# Editing a minibinder against a Xanthomonas LprI-like domain

The binder covered a helical face of a lysozyme inhibitor LprI-like N-terminal domain-containing protein from Xanthomonas. Acidic residues dominated one end of this face, while the other mixed basic and nonpolar side chains. The 77-residue minibinder lay across it with a loop and its third helix.

Target sequence: MLRPSYDTCISAAAGVTPTMQDCIDTEYEYQDGRLNTVYKALMAKLGDAEKNALREQQRKWISDRDEQCFYDPDSGQAGRVDAAECRLDMTAKRADELEAR

Starting binder: DLKEEFEKILKGYSGKELKEEIEKFFEKNGFKSQPDDFFEFDDEDFSEEEVEEYSRLMKRKFEILYGKRERAKLRAQ

Here is the predicted structure of the unmutated complex.
Amino acid sequence: MLRPSYDTCISAAAGVTPTMQDCIDTEYEYQDGRLNTVYKALMAKLGDAEKNALREQQRKWISDRDEQCFYDPDSGQAGRVDAAECRLDMTAKRADELEAR
Amino acid sequence: DLKEEFEKILKGYSGKELKEEIEKFFEKNGFKSQPDDFFEFDDEDFSEEEVEEYSRLMKRKFEILYGKRERAKLRAQ
């Protein structure tokens, strides 16, 4: 789940692209760290076969995120922001999914 | 140039050594980053595909951290 401070940050950015990018990047750093934390906690509970399966799932998920959140160079700064928000949303969702296991 | 230095690391190392060199580069340059445990590189148990996937992940992490630093510099002018 994205933090309420993210919503506040985006609202305060008022459509200013570099400010929106900072909001997204700050929340992404948090959600990426959270994802790594929940992954470690899950790995600590798993046997070797299950650890290997989860590691392969995460590699596949990273690849899927790269494909789904493609940045089209012709879309400029708005496209860069859109791709970054896509990656943020997928990362927060994945952290939620792993946390629920 | 930090971008050139990072690209040299990506080209010059693989596996466990690549991971170590990237972590040293981030620490040297004051980039705060969470450890990445999705990729484990044993000397005998990694593939070129795995290294490429890790490199793309770390390049994105660098771009985020470097971009934030550069935008902060522009605001300070």
């Amino acid at each position: 789940m994205l933090r309420p401070s993210y919503d506040t940050c985006i609202s305060a950015a008022a459509g200013v692209t570099p400010t929106m990018q900072d909001c997204i990047d700050t929340e992404y750093e948090y959600q990426d760290g959270r994802l790594n934390t929940v992954y470690k906690a899950l790995m600590a509970k798993l046997g070797d076969a299950e650890k290997n399966a989860l590691r392969e799932q995460q590699r596949k998920w990273i690849s899927d995120r790269d494909e789904q959140c493609f940045y089209d160079p012709d879309s400029g700064q708005a496209g860069r922001v859109d791709a970054a928000e896509c990656r943020l949303d997928m990362t927060a969702k994945r952290a939620d999914e792993l946390e629920a296991r | 140039d930090l971008k050139e230095e990072f690209e040299k690391i990506l080209k010059g190392y693989s596996g466990k050594e690549l991971k170590e060199e990237i972590e040293k580069f981030f620490e040297k340059n004051g980039f705060k980053s969470q450890p990445d445990d999705f990729f484990e590189f044993d000397d005998e148990d990694f593939s070129e595909e795995e290294v490429e996937e890790y490199s793309r992940l770390m390049k994105r992490k660098f771009e985020i951290l470097y971009g934030k630093r550069e935008r902060a510099k522009l605001r300070a002018q």

All structures and binding effects here were computed, and none should be taken as an experimental result. Each design applied edits to the incumbent, the best binder up to that point.

## L65->Q

The predicted effect of L65->Q on affinity was negligible. Leucine and glutamine alike only grazed target E29 from the binder's third helix, and although binder I64 picked up a contact with E29, the starting binder remained the incumbent.

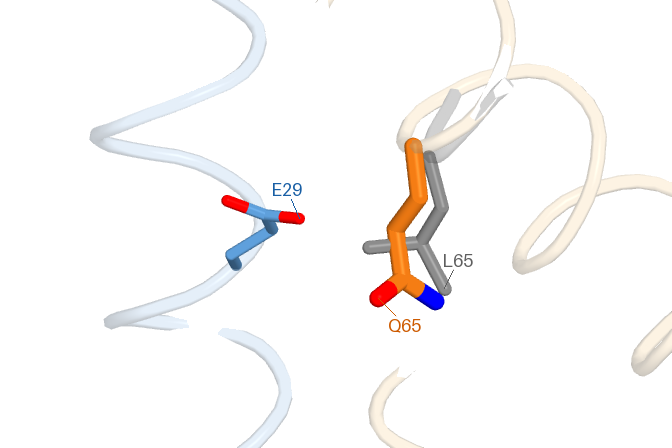
L65->Q beside target E29, with the old side chain gray, the new one orange and target residues blue. In every panel, a dashed line is a polar contact in that particular model; the text counts only contacts that most of the models share.

## F39->W/K61->V/L65->K

Modelled engagement of the target by F39->W/K61->V/L65->K waned sharply, and the binder could not be placed reliably. Its loop residue F39 had rested against target R59 and I62, and its K61 had paired with target D32. Valine cannot form that salt bridge, but no single edit could be blamed.

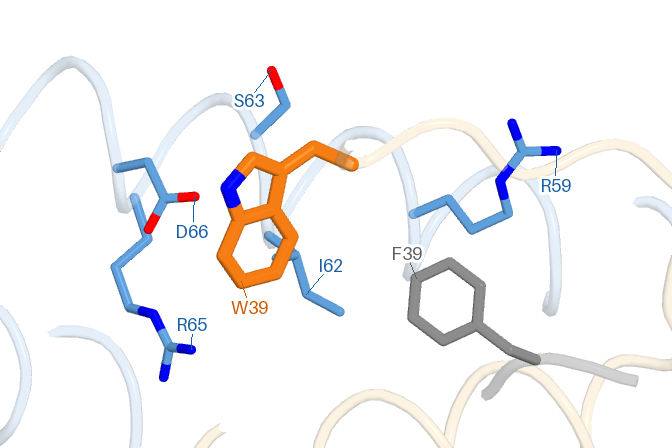
F39->W laid onto the earlier design's pose, near target R59, I62 and D66.

## F39->W/E50->A

F39->W/E50->A was predicted to make the binder inferior to the incumbent. The tryptophan kept target I62 but lost R59, and alanine in the third helix hardly reached R59, where glutamate had lain. Loosening two contacts with one arginine may have been the cost.

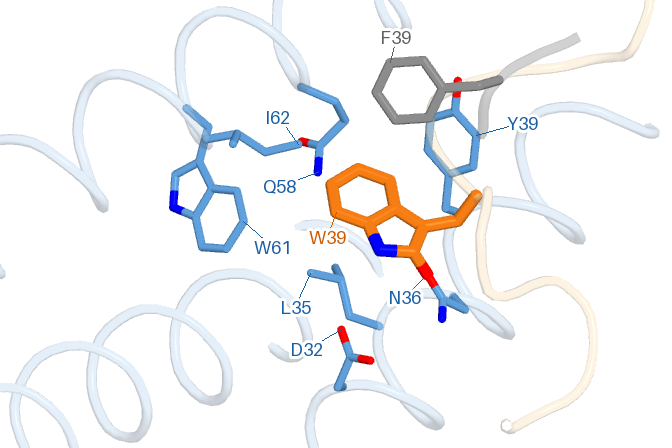
F39->W with the old binder laid onto the new pose, near target Y39, Q58 and I62.

## K61->A/K68->Y

K61->A/K68->Y was computed to be highly unfavorable for binding and left the pose uncertain. The binder's two lysines had formed salt bridges with target D32 and E29, respectively, and K68 had also hydrogen-bonded to target T26. Removing both charges probably left the helix poorly matched to this acidic stretch.

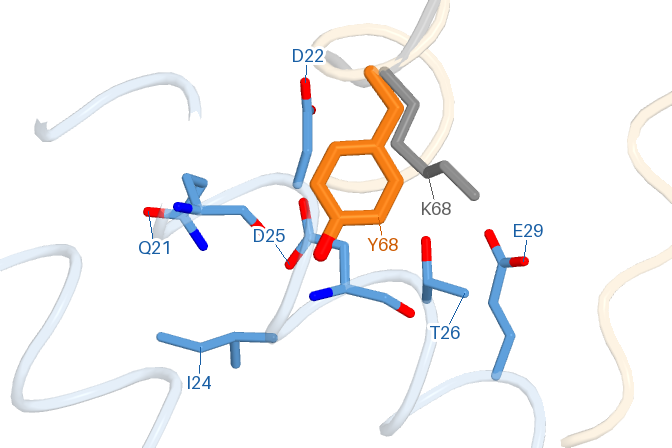
K68->Y laid onto the earlier design's pose, near target D25, T26 and E29.

## R60->T

Following R60->T, the complex showed improved predicted binding, and this design became the incumbent. The arginine in the third helix had paired with target D66 but also sat against target R87, a like charge. Threonine kept contact with R87 while carrying no charge, so relief from repulsion apparently outweighed the lost salt bridge.

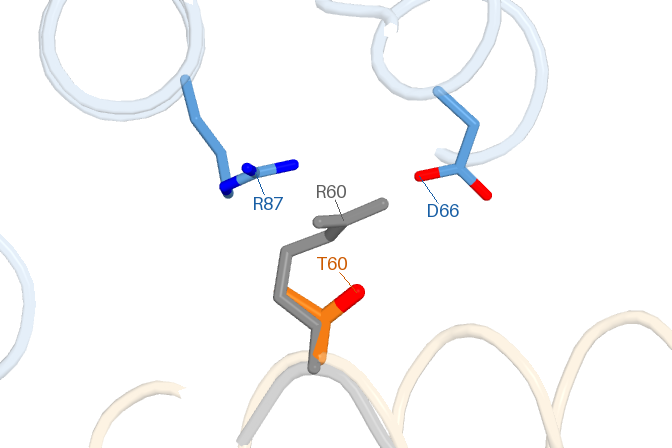
R60->T with target D66 and R87.

## S33->G/D37->E/F39->Y

The expected effect of S33->G/D37->E/F39->Y on affinity was beneficial, and all three loop edits were carried forward. Binder E37 traded the aspartate's salt bridge to target K40 for contact along target N36, Y39 and K40, including a backbone hydrogen bond to N36. Binder Y39 retained target R59 and I62, while position 33 had no stable partner before or after. The longer glutamate may have seated the loop better, though its contribution was not isolated.

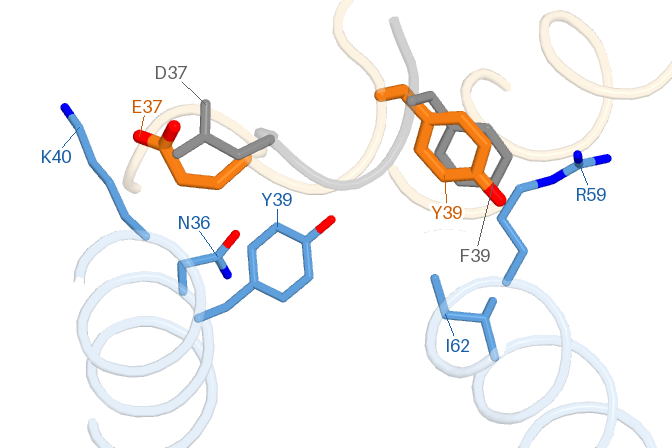
D37->E/F39->Y with target N36, Y39, K40, R59 and I62.

## K68->Y/R71->M

Predicted engagement by K68->Y/R71->M fell steeply, with no dependable placement of the binder. Its K68 had paired with target E29, and its R71 with target D22 and D25. Neutral replacements could make none of these salt bridges, a likely reason for the loss.

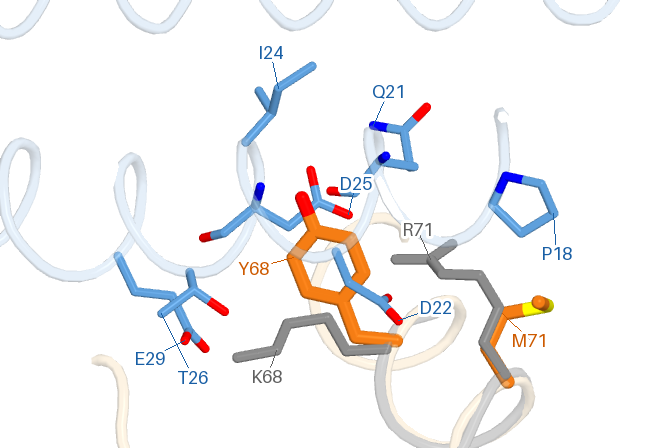
K68->Y/R71->M laid onto the earlier design's pose, near target D22, D25 and E29.

## L65->Q on the T60/G33/E37/Y39 background

Here L65->Q presumably left the binder inferior to the incumbent in modelled binding. Leucine now lay against target E29, which glutamine only brushed, and the binder's distant E37 and F38 lost their hold on target N36. An edit's effect could evidently depend on its background.

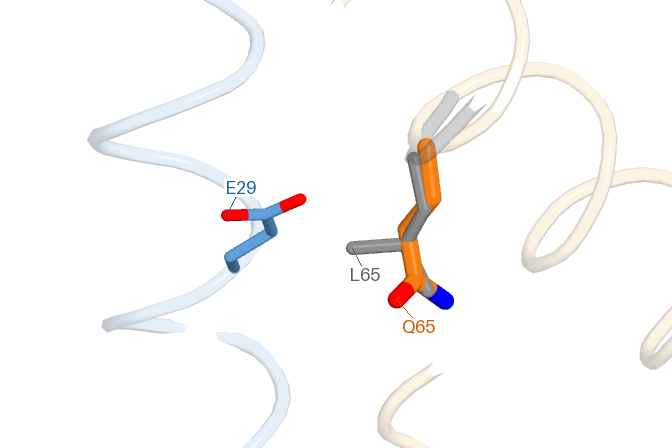
L65->Q with target E29.

## K61->R

K61->R was predicted to be neutral for binding and was not retained. Arginine preserved the helix's salt bridge to target D32, suggesting that either positive side chain served here.

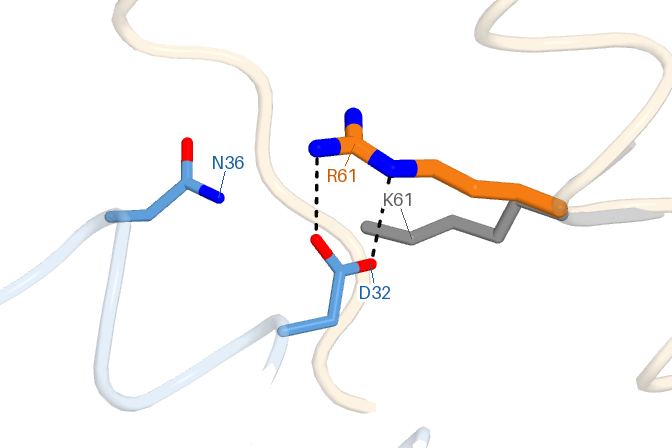
K61->R with target D32 and N36.

## E50->M/R56->K/I64->R

After E50->M/R56->K/I64->R, computed binding was severely impaired. Binder R64 kept the contacts with target D25 and Y28 and added a salt bridge to E29. However, binder positions 50, 56 and 61 lost their bridges to target R59, D66 and D32, respectively, and binder D36 came near the like-charged D32. One new ion pair apparently could not offset these losses.

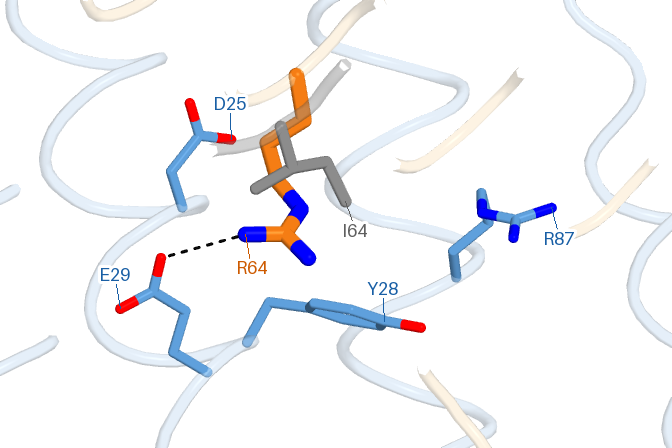
I64->R with target D25, Y28, E29 and R87.

## E37->L

The predicted effect of E37->L on affinity was detrimental. Leucine kept the loop's contacts with target N36, Y39 and K40, including the backbone hydrogen bond, so the contacts did not explain the drop. Glutamate's charge may have helped near K40 even without a salt bridge.

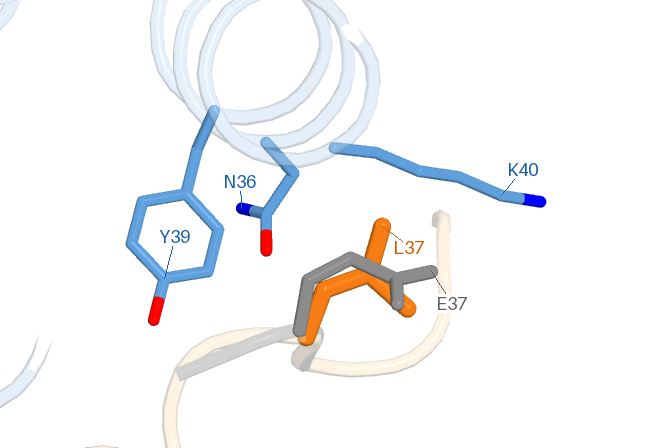
E37->L with target N36, Y39 and K40.

## E37->F/I64->V

Modelled engagement by E37->F/I64->V weakened. Binder F37 touched the same target residues but lacked the backbone hydrogen bond to N36, while the neighboring F38 left N36 and gained a backbone hydrogen bond to target R55. The smaller V64 still met target D25 and Y28. The loop shift was a plausible cause, though the edits were not separated.

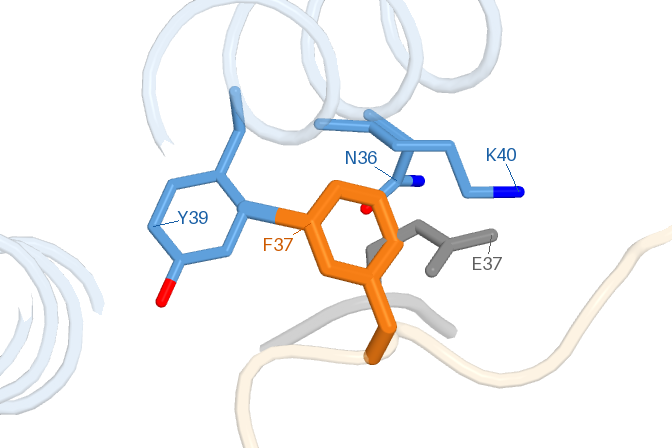
E37->F with target N36, Y39 and K40.

## F38->L/L65->Q

F38->L/L65->Q made the binder superior to the incumbent in predicted binding, and both edits were kept. Binder F38 had spread across target L35, N36, Y39, Q58 and I62, whereas leucine met only Q58 and R59. Around it, binder G33 gained a backbone hydrogen bond to target N36, E37 moved its own from N36 to target Y39, and D36 paired with target K40. Binder Q65 stayed against target E29.

Since L65->Q alone had hurt on the same incumbent, F38->L made the difference, perhaps by letting the loop settle into these polar contacts.

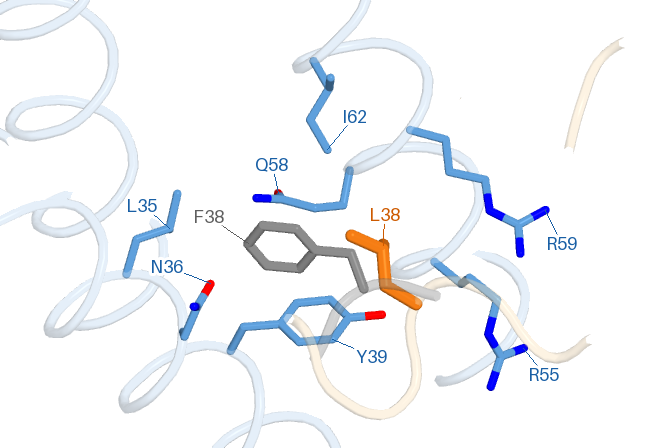
F38->L with target L35, N36, Y39, Q58, R59 and I62.

## E37->S/T60->K

E37->S/T60->K was expected to be very unfavorable for binding. Serine kept the loop's backbone hydrogen bond to target R55 but lost target Y39 and M43. Lysine restored a positive charge beside target R87, plausibly reviving the repulsion, and the binder's salt bridges to target K40 and D66 also disappeared.

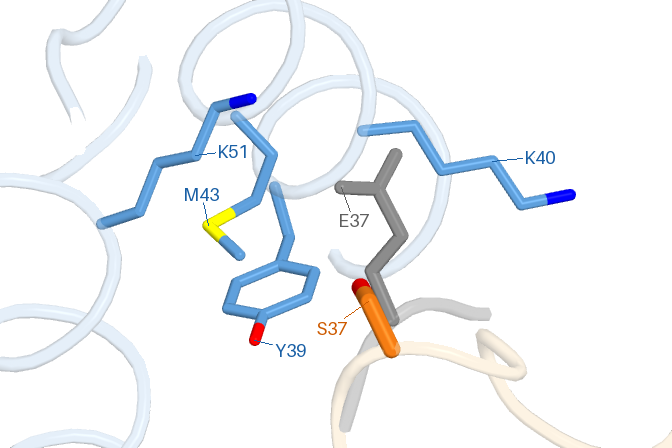
E37->S with target Y39, K40, M43 and K51.

## E37->I/L38->Y/E40->Y

Following E37->I/L38->Y/E40->Y, the complex showed impaired predicted binding. Binder I37 held no lasting contact, Y38 moved from target Q58 and R59 to K40, and Y40 exchanged a salt bridge with target R55 for contact with I62. The more hydrophobic loop seemed to have slipped from its polar anchors.

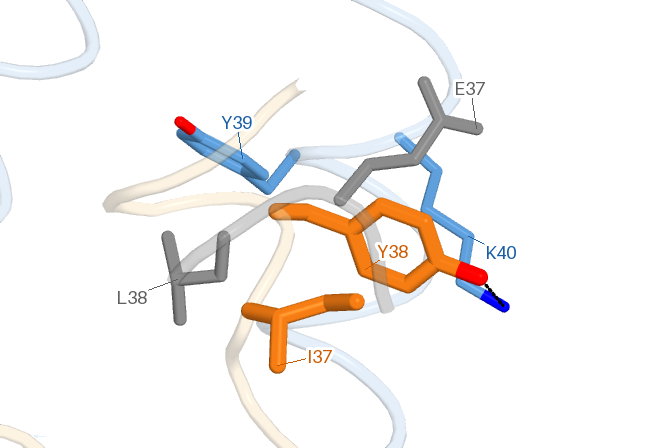
E37->I/L38->Y with the old binder laid onto the new pose, near target Y39 and K40.

## E37->D/R56->S/R71->H

The computed effect of E37->D/R56->S/R71->H on affinity was strongly detrimental. Binder D37 lost target Y39 and M43, and S56 lost the salt bridge to target D66. Binder H71 hydrogen-bonded to target D22 but replaced neither of arginine's bridges to D22 and D25. New contacts from binder P35 to target N36, Y39 and K40 apparently fell short of compensating.

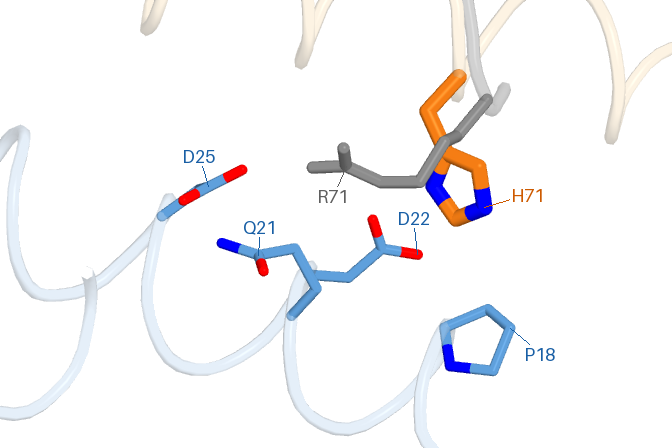
R71->H with target P18, Q21, D22 and D25.

## G33->W/Q34->T/R75->E

Predicted engagement by G33->W/Q34->T/R75->E dropped markedly. Binder W33 lost glycine's backbone hydrogen bond to target N36, which position 34 only skimmed either way, and the loop's bridge to target K40 broke. In the helix, E75 turned a salt bridge with target D22 into a like-charge encounter. Either region could have driven the decline.

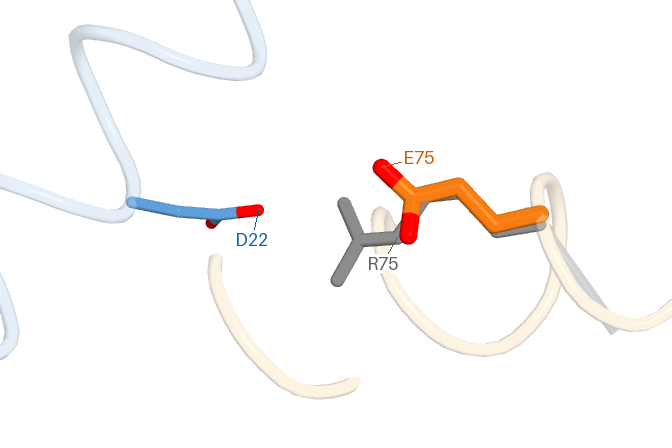
R75->E with target D22.

## L38->W/E53->Y/K68->M

L38->W/E53->Y/K68->M left the binder far inferior to the incumbent in modelled binding. Binder W38 spread over target L35, N36, Y39 and I62, and Y53 drew closer to target R59. Yet binder G33, D36 and E37 lost their polar links to target N36, K40 and Y39, while M68 touched target D25 but gave up T26 and E29. Added bulk seemed a poor exchange for those interactions.

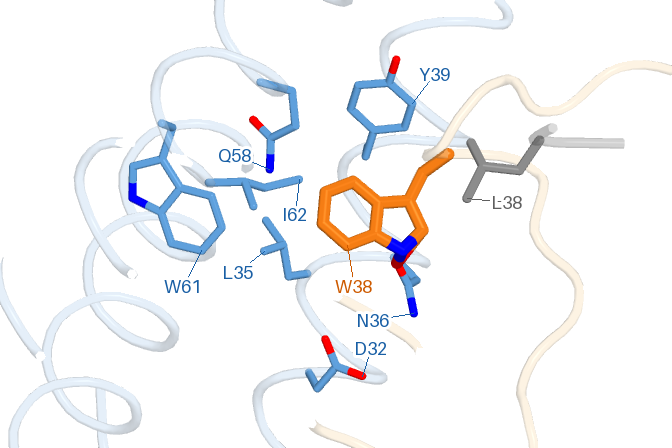
L38->W with the old binder laid onto the new pose, near target L35, N36, Y39 and I62.

## The best design overall

The best binder carried S33->G/D37->E/F38->L/F39->Y/R60->T/L65->Q. Its predicted binding was far better than that of the starting binder, and its interface was modelled with confidence.

Final binder: DLKEEFEKILKGYSGKELKEEIEKFFEKNGFKGQPDELYEFDDEDFSEEEVEEYSRLMKTKFEIQYGKRERAKLRAQ

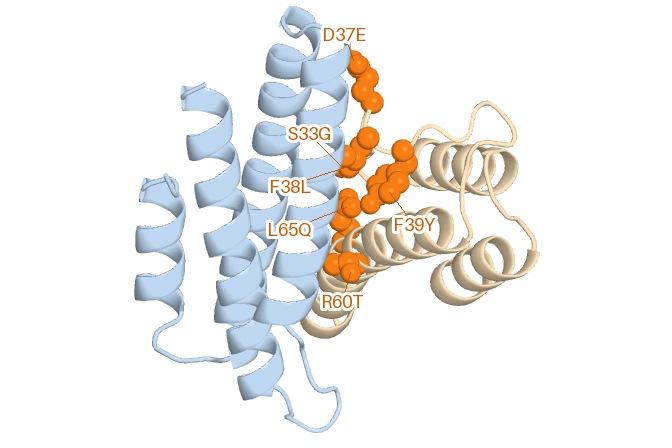
The whole final complex, with the target pale blue, the binder pale orange and side chains that differ from the start as orange spheres.

## What the predictions favored

Along the third helix, the predictions favored positive charges facing the target's acids: binder R56 at D66, lysine or arginine 61 at D32, K68 at E29, R71 at D22 and D25, and R75 at D22. Every design that neutralized or reversed one of these fared far worse, though always alongside other edits. Position 60 was the exception, where neutral threonine suited target R87 better than arginine. Binder L57 and I64 supplied nonpolar contact with target I62 and Y28.

Facing the target's basic residues, the best binder placed D36, E40 and E50 against K40, R55 and R59. Its loop did best with glycine at 33, glutamate at 37 and leucine at 38, the first two making backbone hydrogen bonds, while its Y39 rested on target R59. The predictions argued against positive charge beside target R87, negative charge beside target D22, hydrophobic side chains at binder position 37, and added loop bulk at the expense of polar contacts.